Student: The target is glycine cleavage system H protein from Planctomycetota: MNPEDLKYSKTHEWVQVKGKQARIGITAHAISELGDLTFLELSAEEGEVINQGDSFGEVESVKTTSELYSPISGKVIAVNEDLGDMLDELTDDPYETGWMIEVEIATPDEIEELLGNEAYEKHCQD
The starting antibody Fv, numbered sequentially along each chain, is: VH: QVQLQQSGAELMKPGASVKISCKSTGYNFTKRYMEWIKQRPGHGLEWIGEINPGDGETNYNEKFKGKATFTADTSSNTAYMQLSSLTFEDSAVYYCARLFSRRQSGEMDYWGQGTSVTVSS VL: DIVMTQSPSSLSASLGGRVTITCKASQDIDDKLGWYQHRPGKGPRLLIHYATMSQPGIPSRFSGGGSGRDYSFNISNLEPEDIATYYCLQFYSPPTFGGGTKLEIK

The predicted pose of the binder on its target:
């Protein structure tokens, strides 16, 4: 997966667009900030309509708990239901094995609001 | 790491019954439907039906009602399909496959290696 | 039942080449279609989920497209390991498969 082909939210979710669908997960930076992951719940369900900024789940580490926010509006078409049992794989490969939900894009203009890789890297710098 | 391991080939006579097993590893067996699929030589693939190993709920393709019976054993993470009153038309390779999502009906993501059943007189 | 008409039933292509396989559904299936690779002696392998979404680890040379009733599957830069039979599957209703496409590489 080439990070330059992705779009990013300020809350550290990535988006891979494929036609009218998109795949969503959290970035390696998000995982680095969280630390050792202990729990993941993906509360979104197939068929559910979510709006930009809605929670689709929750991740927990030894340091903190964080909500997972959808960068875009869409209808959920798939959830990576094995991922809660595969936290090491999520940590090692957040952009492929670590995908979290897939959506049918409802509002394409929202994609243009997201950060490109260069802008996201600048956002991550303190 | 998800694996579905099926039982070996069966040579059967018409009128007999056969039971094919499918042992699951690498995921929570009770959280995903198990699908069963038939492939006859020279024919495509046909969906036979499914079982929810968590509660035993079954859904059968109408074409296979009375032919196939599904069960699951959660202590061994093994799903079973029994085929009854075997005929020549039951000669096929049979697959188990895991449903992609936790919901009923859908794509299958991981498949067993297949079990060949040959019915001959 | 939803009938999936898959074309062609067989094809032969050169290494490094490109092939296209199509499936036409008897009704609109709302992109609820998967593409499978089936090599002899093994179980089928899901390549493309929900018409266009590649499974993790699937090479980018495999792709899917289409909508409504008309769907396509493409393999570019053909490799020897691509020798297989390919199937579409609709999952809008109880699942039904296309008739399959046997790919040979000459």
């Amino acid at each position: 997966m080439n990070p330059e082909d992705l779009k990013y939210s300020k809350t550290h979710e990535w988006v891979q667009v494929k036609g009218k669908q998109a795949r969503i997960g959290i970035t390696a930076h998000a995982i680095s900030e969280l630390g050792d992951l202990t729990f993941l719940e993906l509360s979104a369900e197939e068929g559910e309509v979510i709006n930009q900024g809605d929670s689709f789940g929750e991740v927990e580490s030894v340091k903190t708990t964080s909500e997972l926010y959808s960068p875009i509006s869409g209808k959920v078409i798939a959830v990576n239901e094995d991922l809660g049992d595969m936290l090491d794989e999520l940590t090692d490969d957040p952009y492929e094995t670590g995908w979290m939900i897939e959506v049918e894009i409802a509002t394409p203009d929202e994609i243009e609001e997201l950060l490109g890789n260069e802008a996201y890297e600048k956002h991550c710098q303190d | 790491q998800v694996q579905l391991q099926q039982s070996g080939a069966e040579l059967m006579k018409p009128g007999a019954s056969v039971k094919i097993s499918c042992k699951s590893t690498g995921y929570n067996f009770t959280k995903r439907y198990m699908e069963w699929i038939k492939q006859r030589p020279g024919h495509g693939l046909e969906w036979i039906g499914e079982i929810n190993p968590g509660d035993g709920e079954t859904n059968y393709n109408e074409k296979f009602k009375g032919k196939a019976t599904f069960t699951a054993d959660t202590s061994s993470n093994t799903a079973y399909m029994q085929l009854s009153s075997l005929t020549f038309e039951d000669s096929a390779v049979y697959y188990c496959a895991r449903l992609f999502s936790r919901r009923q009906s859908g794509e299958m993501d991981y498949w067993g290696q297949g079990t060949s059943v040959t019915v001959s007189s | 039942d939803i009938v999936m008409t898959q074309s062609p039933s067989s094809l032969s292509a050169s290494l490094g080449g490109r092939v296209t396989i199509t499936c036409k559904a008897s009704q609109d299936i709302d992109d609820k279609l998967g593409w499978y690779q089936h090599r002899p002696g093994k179980g089928p392998r899901l390549l493309i989920h929900y018409a266009t979404m590649s499974q993790p680890g699937i090479p980018s040379r495999f792709s899917g497209g289409g909508s409504g009733r008309d769907y396509s599957f493409n393999i570019s830069n053909l490799e020897p390991e691509d020798i297989a039979t390919y199937y579409c599957l609709q999952f809008y209703s109880p699942p039904t498969f296309g008739g399959g496409t046997k790919l040979e590489i000459k």

Tutor: Every structure and outcome here is a computed prediction, not an assay result.

Student: What does H:F100I do, in the heavy chain's CDR-H3?

Tutor: It ranks far lower than the start. H:F100 lies against target W99, and with isoleucine no reliable binding pose emerges. A branched side chain probably cannot replace the broad contact between aromatic rings.

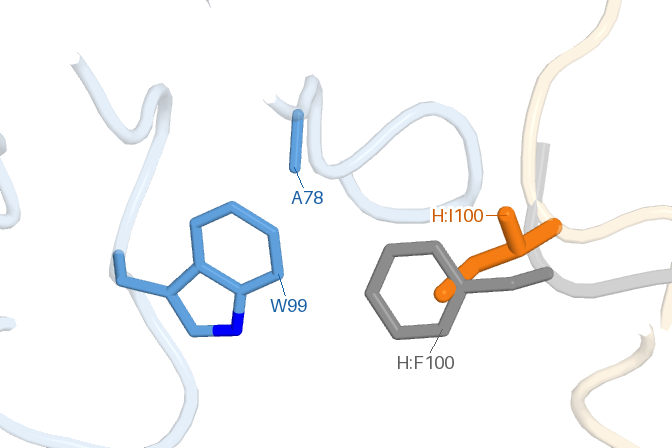
H:F100I beside target A78 and W99, with the old side chain gray, the new one orange and target residues blue. Each close-up shows one of several predicted models, with close polar atoms joined by dashes; a bond that most other predictions lack is treated as absent in the text.

Student: And H:Y27F, in CDR-H1?

Tutor: It is predicted to be harmless, but brings no gain. Either ring only grazes target D82, so the hydroxyl seems to matter little. The start remains the working design.

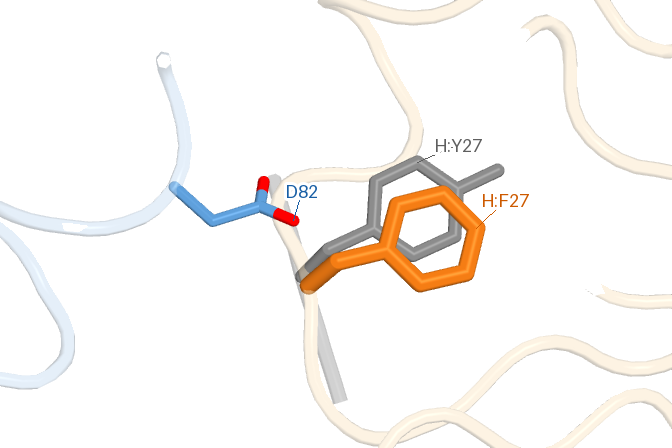
H:Y27F near target D82.

Student: What about L:T52V with L:S54D, in the light chain's CDR-L2?

Tutor: The pair ranks higher and enters the working design. L:V52 gives up threonine's hydrogen bond to target Q21 and just brushes K18 and Q21. L:D54 keeps the backbone hydrogen bond to target R23 and adds a salt bridge with K18. An acid plausibly suits this basic patch, but neither mutation can be credited separately.

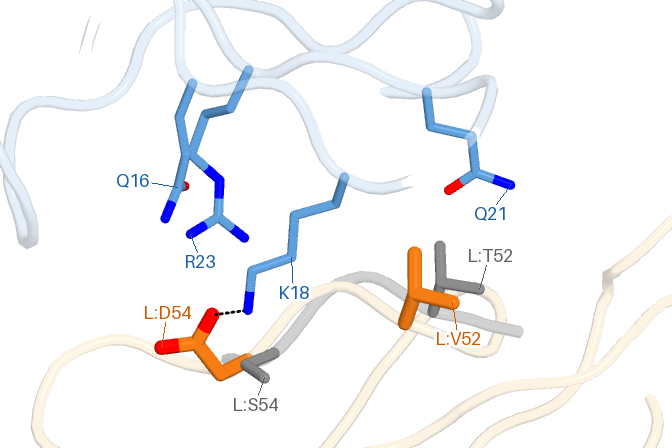
L:T52V and L:S54D with target Q16, K18, Q21 and R23.

Student: How does H:R102F fare in CDR-H3?

Tutor: It ranks lower than the working design. Arginine packs against target E81 and forms a salt bridge with it. Phenylalanine still packs there and makes a backbone hydrogen bond, while H:R32 picks up a salt bridge to E81. Those apparently do not make up for losing a positive charge beside an acid.

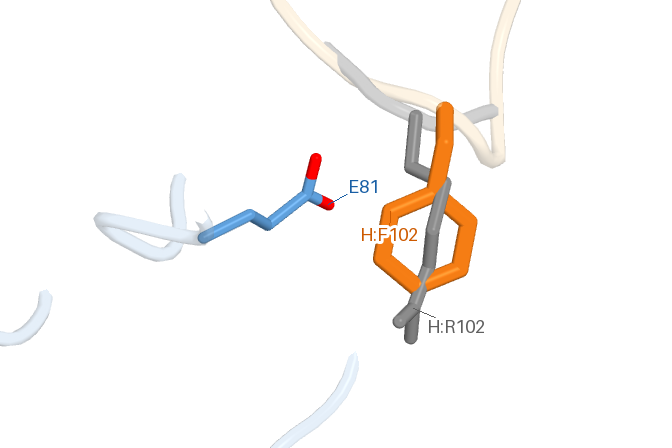
H:R102F beside target E81.

Student: Suppose H:R98S is combined with L:Y50V?

Tutor: Together they are predicted to be very harmful, leaving no trustworthy pose. H:R98 in CDR-H3 supplies a salt bridge to target D82, and L:Y50 in CDR-L2 rests on target Q21 and I77. Losing the charge, the bulk or both could be responsible.

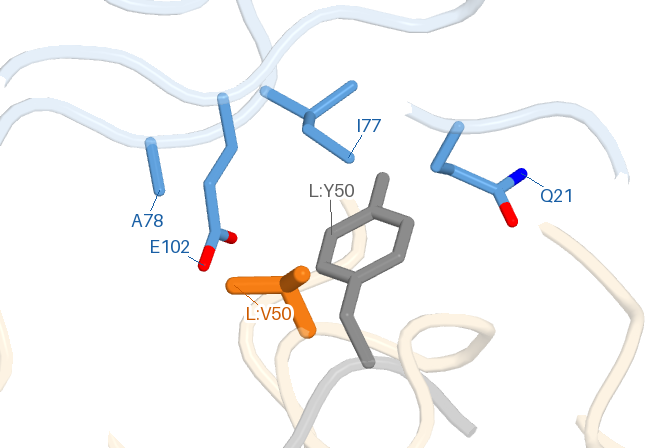
L:Y50V with target Q21, I77, A78 and E102.

Student: What happens with L:V52K?

Tutor: This variant ranks far lower. Valine only skims target K18 and Q21, whereas lysine presses against K18. Bringing two positive side chains together is the likely cost, so L:V52 stays.

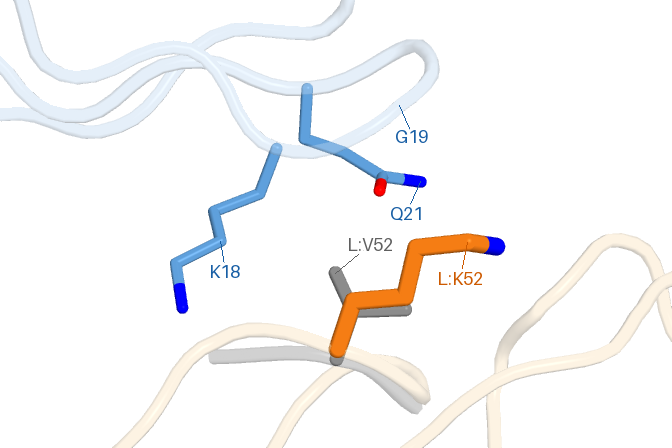
L:V52K with target K18, G19 and Q21.

Student: And H:R32Y together with L:P56L?

Tutor: They rank far lower, and the complex cannot be modelled with confidence. In the working design, H:R32 in CDR-H1 packs against target E81 and forms a salt bridge with D82, while L:P56 in CDR-L2 sits on target E96 and T97. Tyrosine removes a charge and leucine removes proline's rigidity, but the blame cannot be divided.

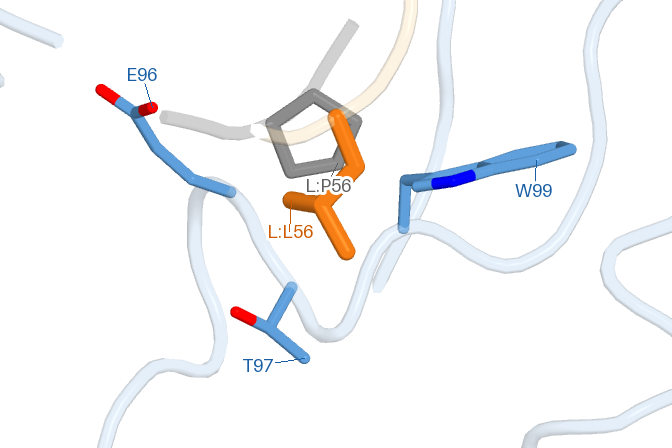
L:P56L with target E96, T97 and W99.

Student: What does H:F100V give?

Tutor: The prediction is that it is very harmful. The packing on target W99 disappears, and valine finds no lasting contact. A new salt bridge between H:R103 and target E45 does not rescue it. As with isoleucine, the missing aromatic surface is the likely cause.

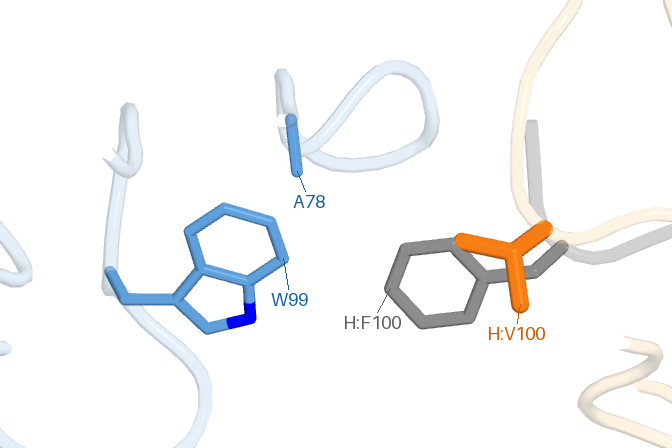
H:F100V beside target A78 and W99.

Student: How about L:Y50M?

Tutor: It ranks about level, so the working design keeps tyrosine. Methionine still packs on target I77, and a backbone hydrogen bond to Q21 replaces the packing there. L:F53 is not involved in any trade, as that position is methionine, and L:M53 gains contact with target Q21 and A22; H:R102 also adds a backbone hydrogen bond to E81. A ring seems optional at L:50 if the side chain can reach I77.

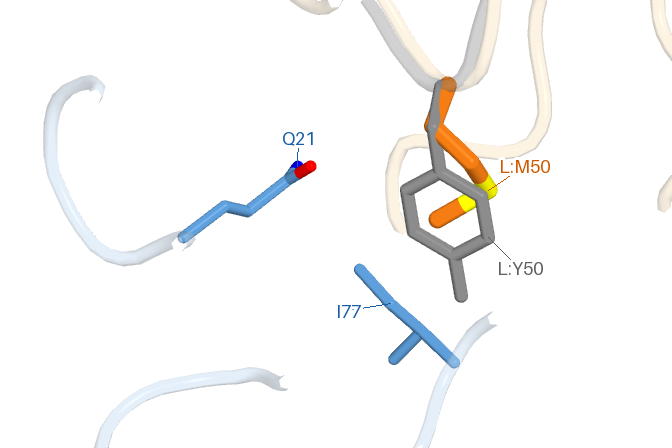
L:Y50M with target Q21 and I77.

Student: And L:P56R?

Tutor: That ranks lower. Proline contacts target E96 and T97, but arginine keeps only T97 and forms no salt bridge with E96. The backbone hydrogen bond from L:G57 to E96 also goes, as does L:Y50's packing on target Q21. Proline may hold this stretch in a shape that fits.

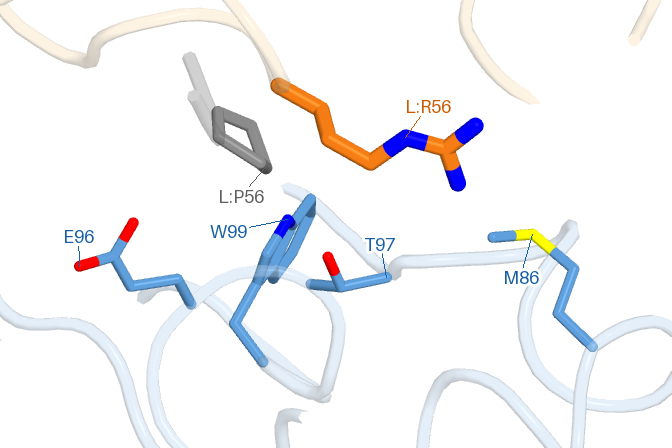
L:P56R with target M86, E96, T97 and W99.

Student: What comes of H:S101K, in CDR-H3?

Tutor: It is predicted to be strongly harmful. Serine hydrogen-bonds to target E46. Lysine makes a salt bridge with E46, packs against it and A78, and hydrogen-bonds to the backbone of I77, while H:R102 gains a backbone hydrogen bond to E81. These contacts look favorable and do not explain the drop.

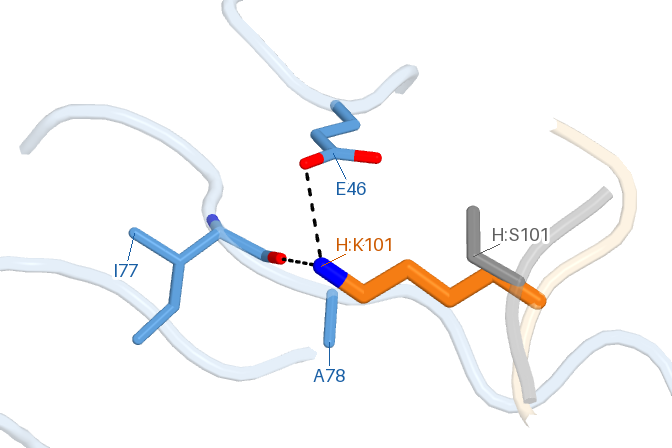
H:S101K with target E46, I77 and A78.

Student: What about L:M53F, in CDR-L2?

Tutor: It is predicted to be helpful and joins the working design. Methionine packs against target K18, R23 and E102; phenylalanine keeps those and extends to Q21 and A22. Long charged side chains have nonpolar stems, and a flat ring probably covers this strand surface more fully.

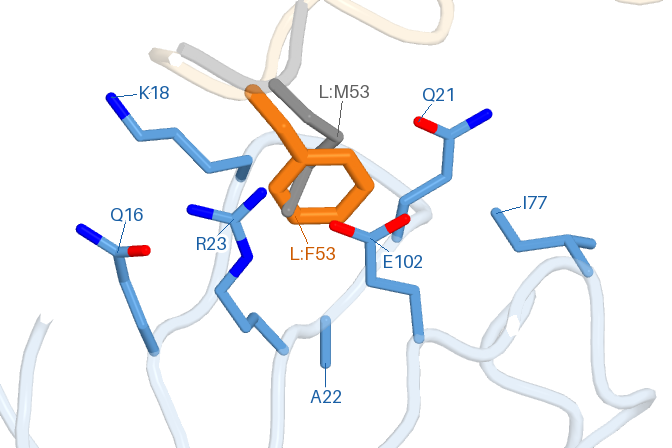
L:M53F with target Q16, K18, Q21, A22, R23, I77 and E102.

Student: And L:F53N?

Tutor: Asparagine ranks lower, so phenylalanine stays. It hydrogen-bonds to target Q21 and still touches E102, but loses the packing on K18, Q21, A22 and R23. L:Y50 gains a backbone hydrogen bond to Q21 too. Across all three residues at L:53, broad coverage appears to count for more than added hydrogen bonds.

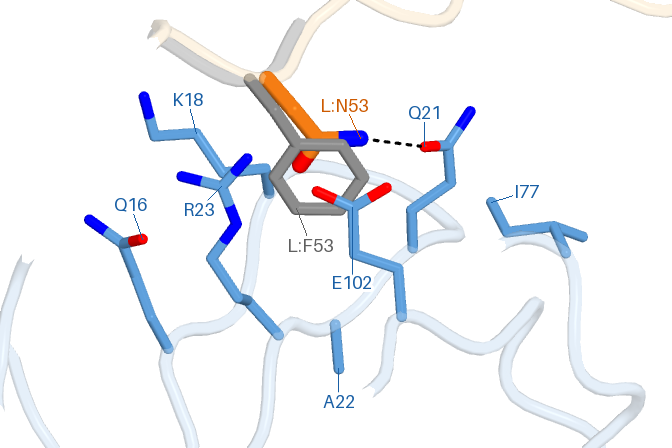
L:F53N with target Q16, K18, Q21, A22, R23, I77 and E102.

Student: What does L:D31N do, in CDR-L1?

Tutor: It ranks higher and is carried forward. Aspartate hydrogen-bonds to target Q21; asparagine keeps that bond and also packs against Q21, while L:Y50 gains a backbone hydrogen bond to the same residue. A neutral amide, able to both donate and accept hydrogen bonds, may settle against glutamine more easily.

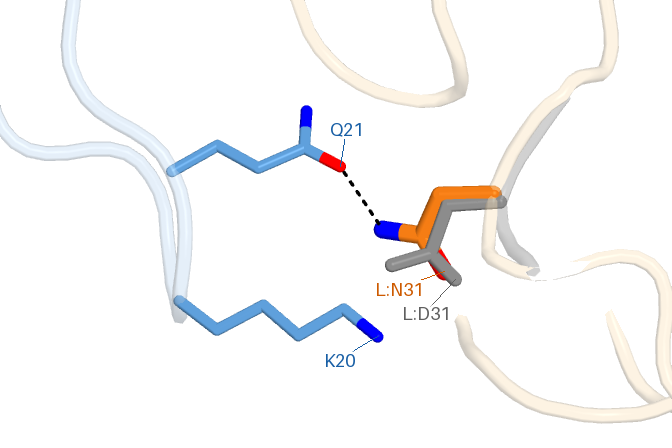
L:D31N with target K20 and Q21.

Student: Which design is best overall?

Tutor: The one carrying L:D31N, L:T52V, L:M53F and L:S54D. It ranks far higher than the start, and its interface is predicted with confidence: VH: QVQLQQSGAELMKPGASVKISCKSTGYNFTKRYMEWIKQRPGHGLEWIGEINPGDGETNYNEKFKGKATFTADTSSNTAYMQLSSLTFEDSAVYYCARLFSRRQSGEMDYWGQGTSVTVSS VL: DIVMTQSPSSLSASLGGRVTITCKASQDIDNKLGWYQHRPGKGPRLLIHYAVFDQPGIPSRFSGGGSGRDYSFNISNLEPEDIATYYCLQFYSPPTFGGGTKLEIK

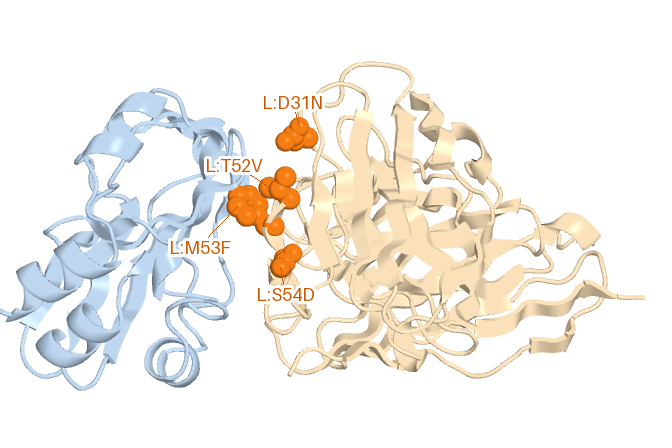
The final complex, with the target pale blue, the binder pale orange and side chains that differ from the start as orange spheres.

Student: So what does this target want from a binder?

Tutor: On the heavy chain, the predictions favor an aromatic ring at H:100 against target W99, serine at H:101 beside E46, and arginine at H:102 near E81. H:R32 and H:R98 form salt bridges with the acidic E81–D82 loop and look worth keeping, though each is changed only alongside another mutation.

On the light chain, they favor a broad ring at L:53 over target K18, Q21, A22, R23 and E102, a neutral amide at L:31 against Q21, tyrosine or methionine at L:50 reaching I77, and proline at L:56 on E96 and T97. L:V52 and L:D54 are favored as a pair, although the final model keeps only L:D54's backbone bond to R23, without the K18 salt bridge.

They argue against branched aliphatic residues at H:100, lysine at H:101, phenylalanine at H:102, a positive charge at L:52 beside target K18, a small polar residue at L:53, and arginine at L:56.